# Side-chain changes in a minibinder for cell adhesion molecule 2

The target is the Ig-like V-type domain of human cell adhesion molecule 2.

Target sequence: PLTQNVTVVEGGTAILTCRVDQNDNTSLQWSNPAQQTLYFDDKKALRDNRIELVRASWHELSISVSDVSLSDEGQYTCSLFTMPVKTSKAYLT

Starting minibinder: LKFSPEQYAMLDEARREIDAITAAMRRKVAGASPEYKESGAILLQILRLHHQQVQDAEPEDFDMAMEVNRLQMAAVRKVIEQIPQ

Structure prediction before any mutation:
């Protein structure tokens, strides 16, 4: 998976995008710095209304985090469910 | 108590399913490279951490969180089937 670090001002909206070249009928997910699952494919896993799905496809899982605060800072992980598992991290600042 | 008896029963069933998936993964990677063993551990930890996330969810969010746990379990089982031997 391919991700990029994101810098956003407090109160702004961060978009976390995970792209994959090859997805042979496998699943993607985003998790937050506390390792809570935010989205598994197009399914929301956490009630936080600030977190929304931007795009889910075979090649992309993109989510947004609105109204960012210092508590949202940290390392978010995109995971592709393969063997070996493939992960990519994006730091939100 | 925070959840209904039915919700607690579903958590217990999911825990047993995660334990079964754990055993299956460990058998599949027993003779495999350290990389495969580490990957197996990562996938199993995702299941366990999200099971805790379901337990930590508000009762009105239980179905949403549990559905993701079930989908994660299905995805990990599929990964296990694709490991040679």
């Amino acid at each position: 998976p391919l991700t990029q670090n994101v810098t956003v001002v407090e109160g702004g909206t961060a978009i976390l995008t995970c792209r994959v070249d090859q997805n042979d009928n496998t699943s993607l997910q985003w998790s937050n710095p506390a390792q809570q699952t935010l989205y598994f494919d197009d399914k929301k896993a956490l009630r936080d209304n600030r977190i929304e799905l931007v795009r889910a496809s075979w090649h992309e899982l993109s989510i947004s985090v609105s109204d960012v605060s210092l508590s949202d800072e940290g390392q978010y992980t995109c995971s592709l469910f393969t063997m070996p598992v493939k992960t990519s991290k994006a730091y939100l600042t | 108590l925070k959840f209904s008896p039915e919700q607690y029963a579903m958590l217990d069933e999911a825990r047993r399913e995660i334990d079964a998936i754990t055993a299956a993964m460990r058998r599949k990677v027993a003779g495999a490279s350290p990389e495969y063993k580490e990957s197996g551990a990562i996938l199993l930890q995702i299941l366990r951490l999200h099971h805790q996330q379901v337990q930590d969810a508000e009762p009105e969010d239980f179905d949403m969180a549990m559905e993701v746990n079930r989908l994660q379990m299905a995805a990990v089982r599929k990964v296990i089937e694709q490991i040679p031997q």

All structures and binding outcomes here are computed predictions, not measurements.

## Design 1

The starting binder, our first reference, receives p.Leu43Tyr and p.His50Thr in helix 2 and p.Ile83Val in a loop. Predicted affinity increases. Tyr43 keeps leucine's contacts with target Phe81 and Val85, reaches target Met83, and hydrogen-bonds to the target's Thr82 backbone. Thr50 replaces packing on target Thr37 with a hydrogen bond, while Val83 stays against target Met83. The new hydrogen bonds may help, though no change is tested alone. All three carry forward in the new reference.

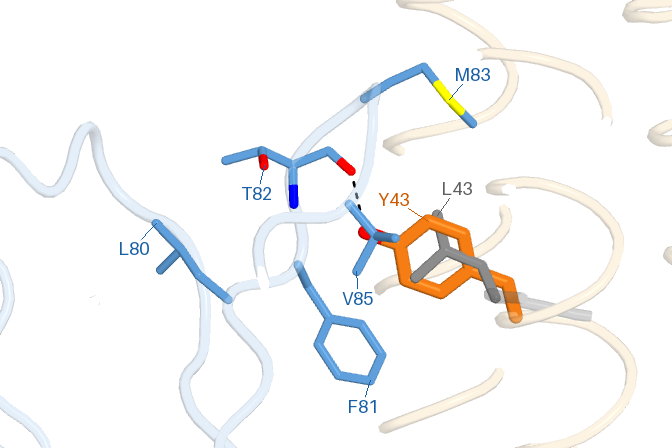
The p.Leu43Tyr change near target Phe81, Thr82, Met83 and Val85, with the old side chain gray, the new one orange and target residues blue. Dashes in these pictures mark polar contacts in a single prediction; only those that persist from model to model count as bonds in the text.

## Design 2

Combining p.Tyr43Leu with p.Leu71Tyr and p.Val76Phe in helix 3 makes the modelled interaction much weaker. Leu43 gives up target Met83 and the backbone hydrogen bond. Phe76, perhaps too bulky, loses valine's contact with target Phe81. Tyr71 adds target Lys43 to its contact with Phe40, but the reference stays.

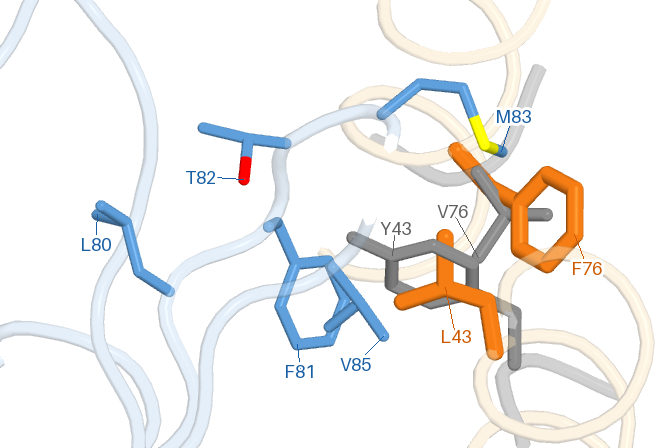
Changes p.Tyr43Leu and p.Val76Phe near target Phe81, Thr82 and Met83.

## Design 3

With p.Tyr36Ile and p.Tyr43Phe in helix 2 and p.Ala65Glu in helix 3, predicted affinity decreases. Ile36 still meets target Met83 and Pro84, and position 65 remains peripheral. Phe43 preserves the packing but lacks the hydroxyl to bond with target Thr82, suggesting that the ring alone is not enough.

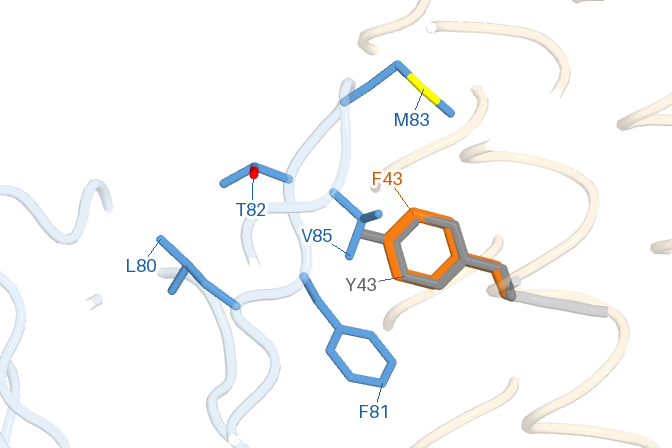
The p.Tyr43Phe change beside target Phe81, Thr82, Met83 and Val85.

## Design 4

A design carrying p.Ser39Gly, p.Leu49Ser and p.Leu71Phe is expected to be a much weaker binder. In helix 2, Ser39 lies against target Met83, Pro84 and Val85 and hydrogen-bonds to the Val85 backbone. Glycine only grazes them and may also loosen the helix. Ser49 trades packing on target Gln35 for a backbone hydrogen bond, and Phe71 reaches target Lys43.

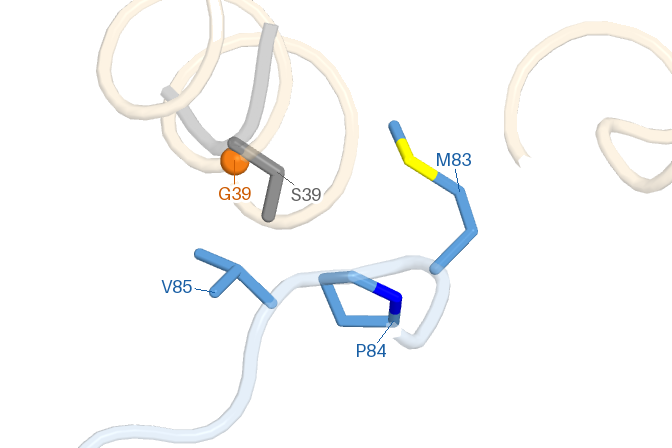
The p.Ser39Gly change facing target Met83, Pro84 and Val85.

## Design 5

The set p.Gln53Asn, p.Leu71Ile and p.Gln82Tyr is disfavored by the calculation. Gln53, in helix 2, hydrogen-bonds to the backbones of target Thr37 and Ala45. Asparagine, one carbon shorter, bonds to target Gln36 instead, probably for lack of reach. New helix 3 contacts, Ile71 with target Lys43 and Tyr82 with target Met83, do not compensate.

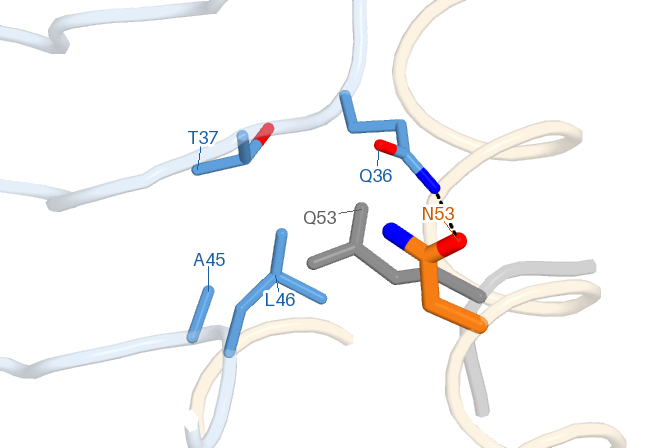
The p.Gln53Asn change among target Gln36, Thr37, Ala45 and Leu46.

## Design 6

For p.Ile46Tyr in helix 2 and p.Val68Glu in helix 3, the predicted effect is strongly negative. Tyr46 keeps target Phe81 and gains a hydrogen bond to target Ser79, but binder Thr50 loses its bond to target Thr37. Glu68 loses valine's contact with target Lys43 and puts a charge against target Phe40 and Ala45, likely a costly burial.

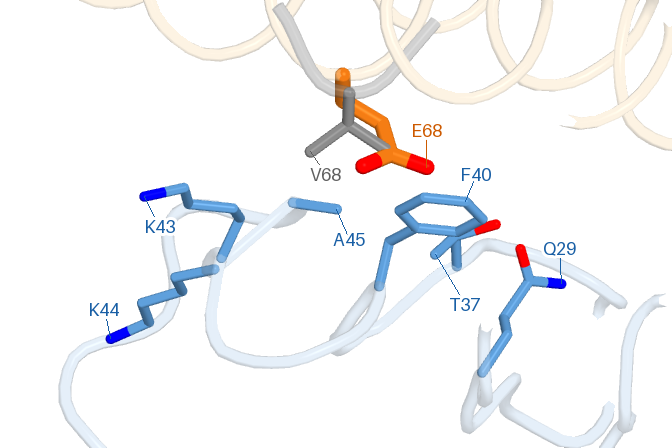
The p.Val68Glu change near target Phe40, Lys43 and Ala45.

## Design 7

Predicted affinity decreases sharply with p.Tyr36Arg, p.Tyr43Gly and p.Leu71Phe. Gly43 makes no lasting contact, Arg36 loses target Pro84, and binder Ser39 and Ile42 stop packing on target Val85. Phe71 again reaches target Lys43. Removing both tyrosines plausibly leaves the target's hydrophobic loop poorly covered.

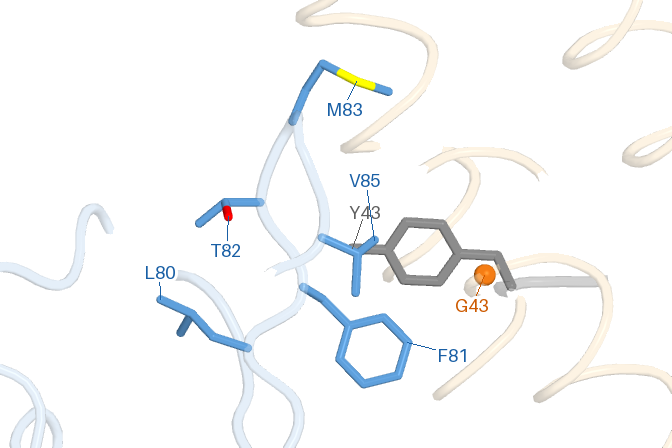
The p.Tyr43Gly change opposite target Phe81, Met83 and Val85.

## Design 8

After p.Gln53Lys and p.Glu67Gly, the modelled interaction gets weaker. Lys53 touches only target Gln36, losing both backbone hydrogen bonds. Lysine has length but lacks glutamine's amide, which can both donate and accept. Gly67 removes a marginal contact with target Lys43 and may destabilize helix 3.

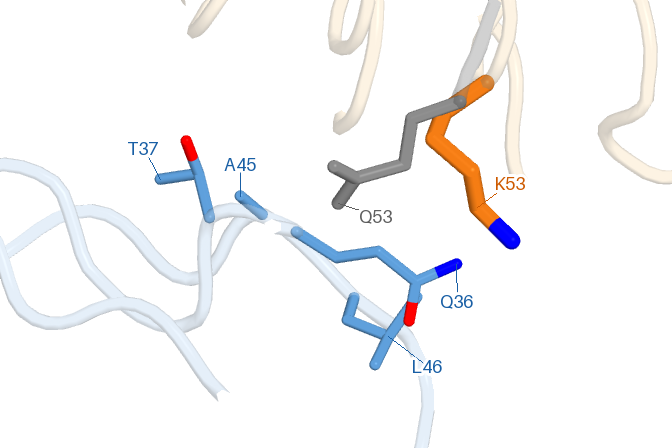
The p.Gln53Lys change near target Gln36, Thr37 and Ala45.

## Design 9

Together, p.Ile42Leu, p.Ile46Met and p.Gln82Val have a negative predicted effect. Leu42, in helix 2, only brushes target Val85, where isoleucine packs. Met46 retains target Phe81, but binder Met25 and Tyr43 lose target Met83. Position 82 stays marginal. Shape may matter here as well as hydrophobicity.

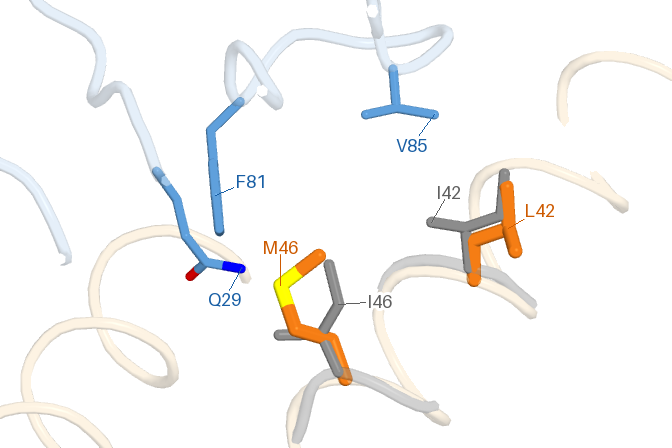
Changes p.Ile46Met and p.Ile42Leu beside target Phe81 and Val85.

## Design 10

The helix 3 pair p.Glu67Trp and p.Gln72Asn is strongly disfavored by the calculation. Trp67 rests more fully on target Lys43. Gln72 hydrogen-bonds to both target Gln29 and Thr37, whereas the shorter asparagine keeps only Gln29. Binder Thr50 also loses its bond to target Thr37, and Gln53 its bond to target Ala45, suggesting an interdependent polar network.

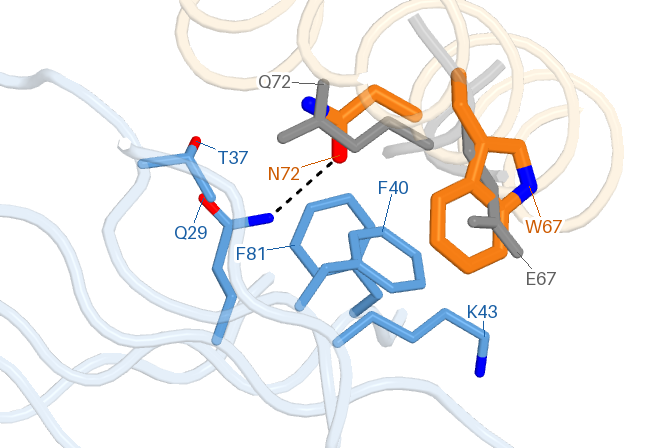
Changes p.Gln72Asn and p.Glu67Trp near target Gln29, Thr37, Phe40 and Lys43.

## Design 11

With p.Met25Gln in helix 1 and p.Ser39Ile, the design is expected to be a far weaker binder. The polar Gln25 leaves target Met83. Ile39 loses target Val85, hydrogen bond included, while binder Glu35 and Tyr36 lose target Pro84. A bulky side chain without a hydroxyl probably fits poorly so close to this loop.

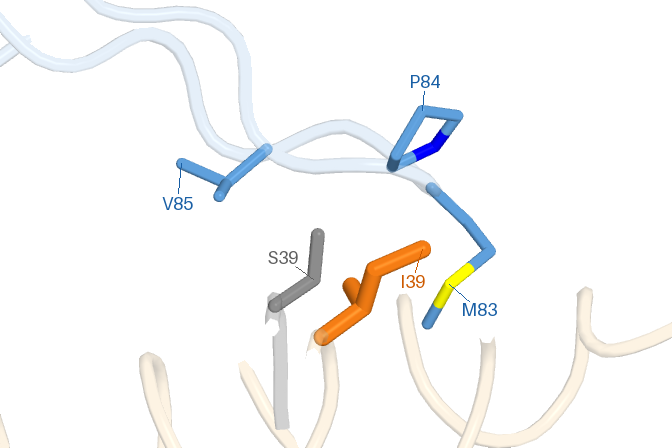
The p.Ser39Ile change against target Met83, Pro84 and Val85.

## Design 12

Introducing p.Glu35Asp, p.Met64Val and p.Val68Ala decreases predicted affinity. In helix 3, Met64 spans target Lys44 through Arg47, while valine merely grazes Lys44. Ala68 keeps target Ala45 but loses Phe40 and Lys43. Asp35, in helix 2, scarcely reaches target Pro84. All three side chains shrink, so lost packing is a likely cause.

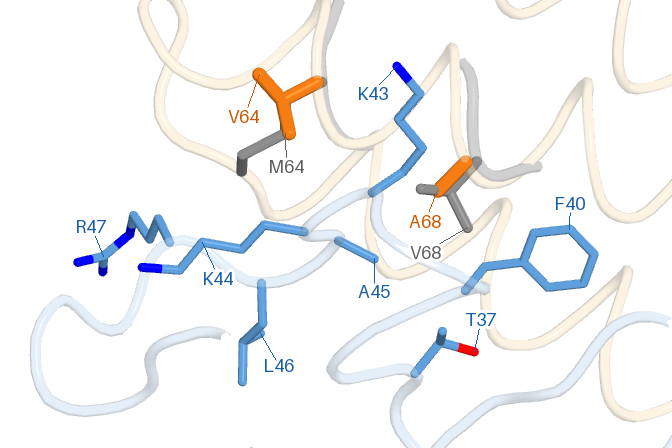
Changes p.Val68Ala and p.Met64Val near target Phe40 and Lys43 through Arg47.

## Design 13

The changes p.Leu49Phe and p.Gln82Glu leave predicted affinity essentially unchanged. Phe49 lies on target Gln35 as leucine does, and position 82 still hardly meets target Met83. A salt bridge appears between binder Glu60 and target Arg47 without evident benefit. Both positions seem to tolerate these changes, but design 1 remains the reference.

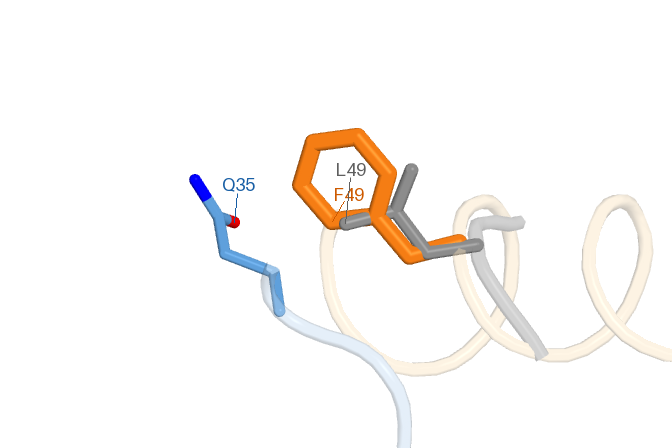
The p.Leu49Phe change beside target Gln35.

## Design 14

The modelled interaction gets far weaker with p.Met25Phe and p.Tyr43Arg. Phe25 makes only glancing contact with target Met83. Arg43 keeps the hydrogen bond to target Thr82 but loses target Phe81, and binder Tyr36 and Ser39 lose packing too. The bond alone seems insufficient, perhaps because a charge suits this hydrophobic site poorly.

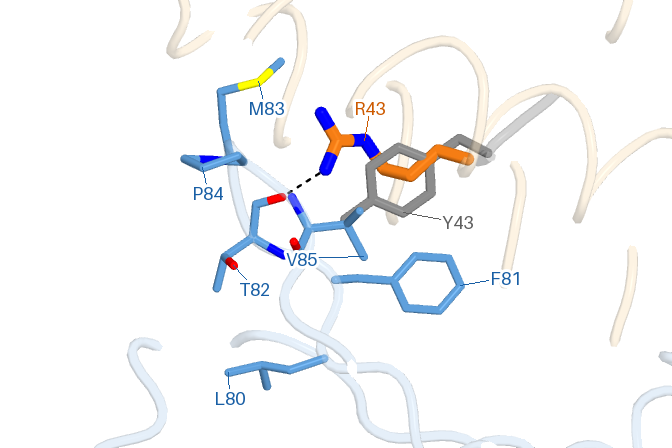
The p.Tyr43Arg change near target Phe81, Thr82, Met83 and Val85.

## Design 15

The predicted effect of p.Tyr43Leu, p.Gln72His and p.Val79Ala is negative. Leu43 again forfeits target Met83 and the Thr82 bond. His72 gains target Phe81 and still bonds to Gln29, but only packs against Thr37. Ala79, in helix 3, retreats from target Thr82 and Met83. The two lost hydrogen bonds offer a plausible explanation.

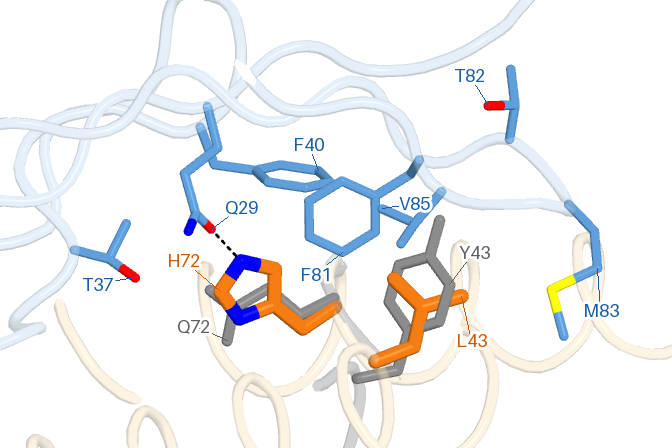
Changes p.Tyr43Leu and p.Gln72His near target Gln29, Thr37, Phe81 and Thr82.

## Design 16

The calculation strongly disfavors p.Tyr43Pro, p.Glu60Ile and p.Val83Ala. No reliable binding arrangement emerges, so new contacts cannot be assigned. Proline removes the tyrosine's ring and hydroxyl and probably disrupts helix 2. In the reference, Glu60 of helix 3 skims target Arg47, and Val83 touches target Met83.

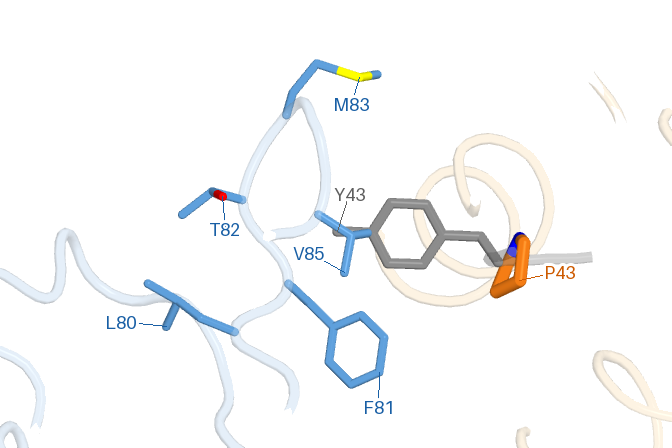
The p.Tyr43Pro change with target Leu80 through Met83 and Val85.

## Design 17

With p.Lys28Arg in helix 1 and p.Val79Ala, predicted affinity increases. Neither residue at position 28 contacts the target consistently, and Ala79 keeps target Met83 while losing Thr82. These contacts do not explain the gain. Ala79 also appears in design 15, so its own contribution is uncertain. Both changes carry forward.

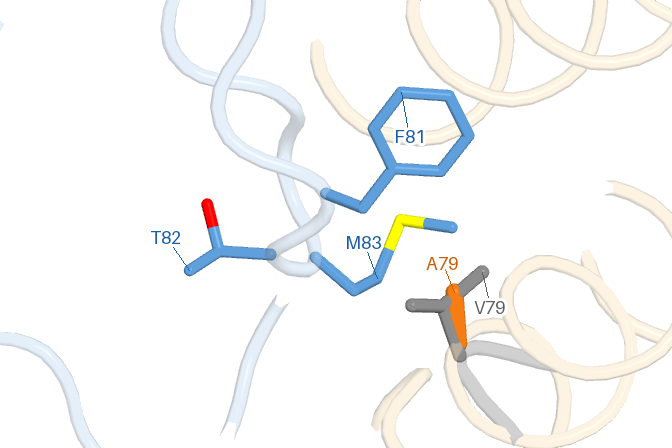
The p.Val79Ala change beside target Phe81, Thr82 and Met83.

## What the predictions favor

Design 17 is the best overall, with a confidently modelled interface and higher predicted affinity than the start. It carries p.Lys28Arg, p.Leu43Tyr, p.His50Thr, p.Val79Ala and p.Ile83Val.

Final sequence: LKFSPEQYAMLDEARREIDAITAAMRRRVAGASPEYKESGAIYLQILRLTHQQVQDAEPEDFDMAMEVNRLQMAAVRKAIEQVPQ

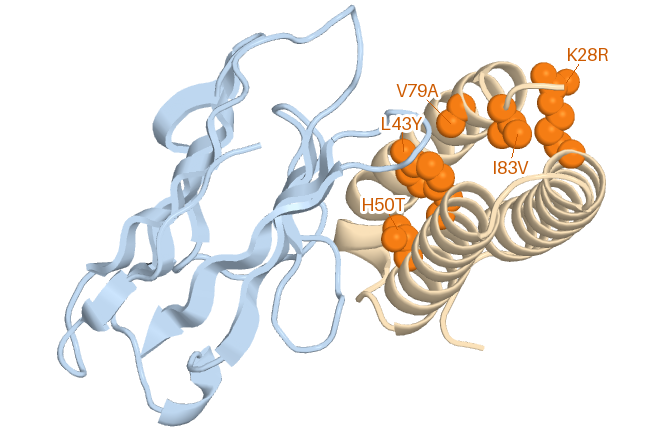
The final complex, with the target pale blue, the binder pale orange and side chains that differ from the start as orange spheres.

Because changes come in groups, each positional preference is an inference. Along the target loop from Phe81 to Val85, the predictions favor binder Tyr43, which combines a ring for packing with a hydroxyl for the backbone. Beside it they favor the small, hydrogen-bonding Ser39 and hydrophobic Met25, Tyr36, Ile42, Ile46 and Val76.

Around target Thr37, they favor polar groups of suitable reach: binder Thr50, Gln53 and Gln72. Against target Phe40 and Lys43 through Arg47, they favor nonpolar packing from binder Met64 and Val68, with Asp61 forming a salt bridge to target Arg47.

The predictions argue against shortening either glutamine, putting charge at binder positions 43 or 68, adding bulk at 39 or 76, and placing glycine or proline in the contacting helices. Extra contacts at the edge do not appear to repay the loss of these central interactions.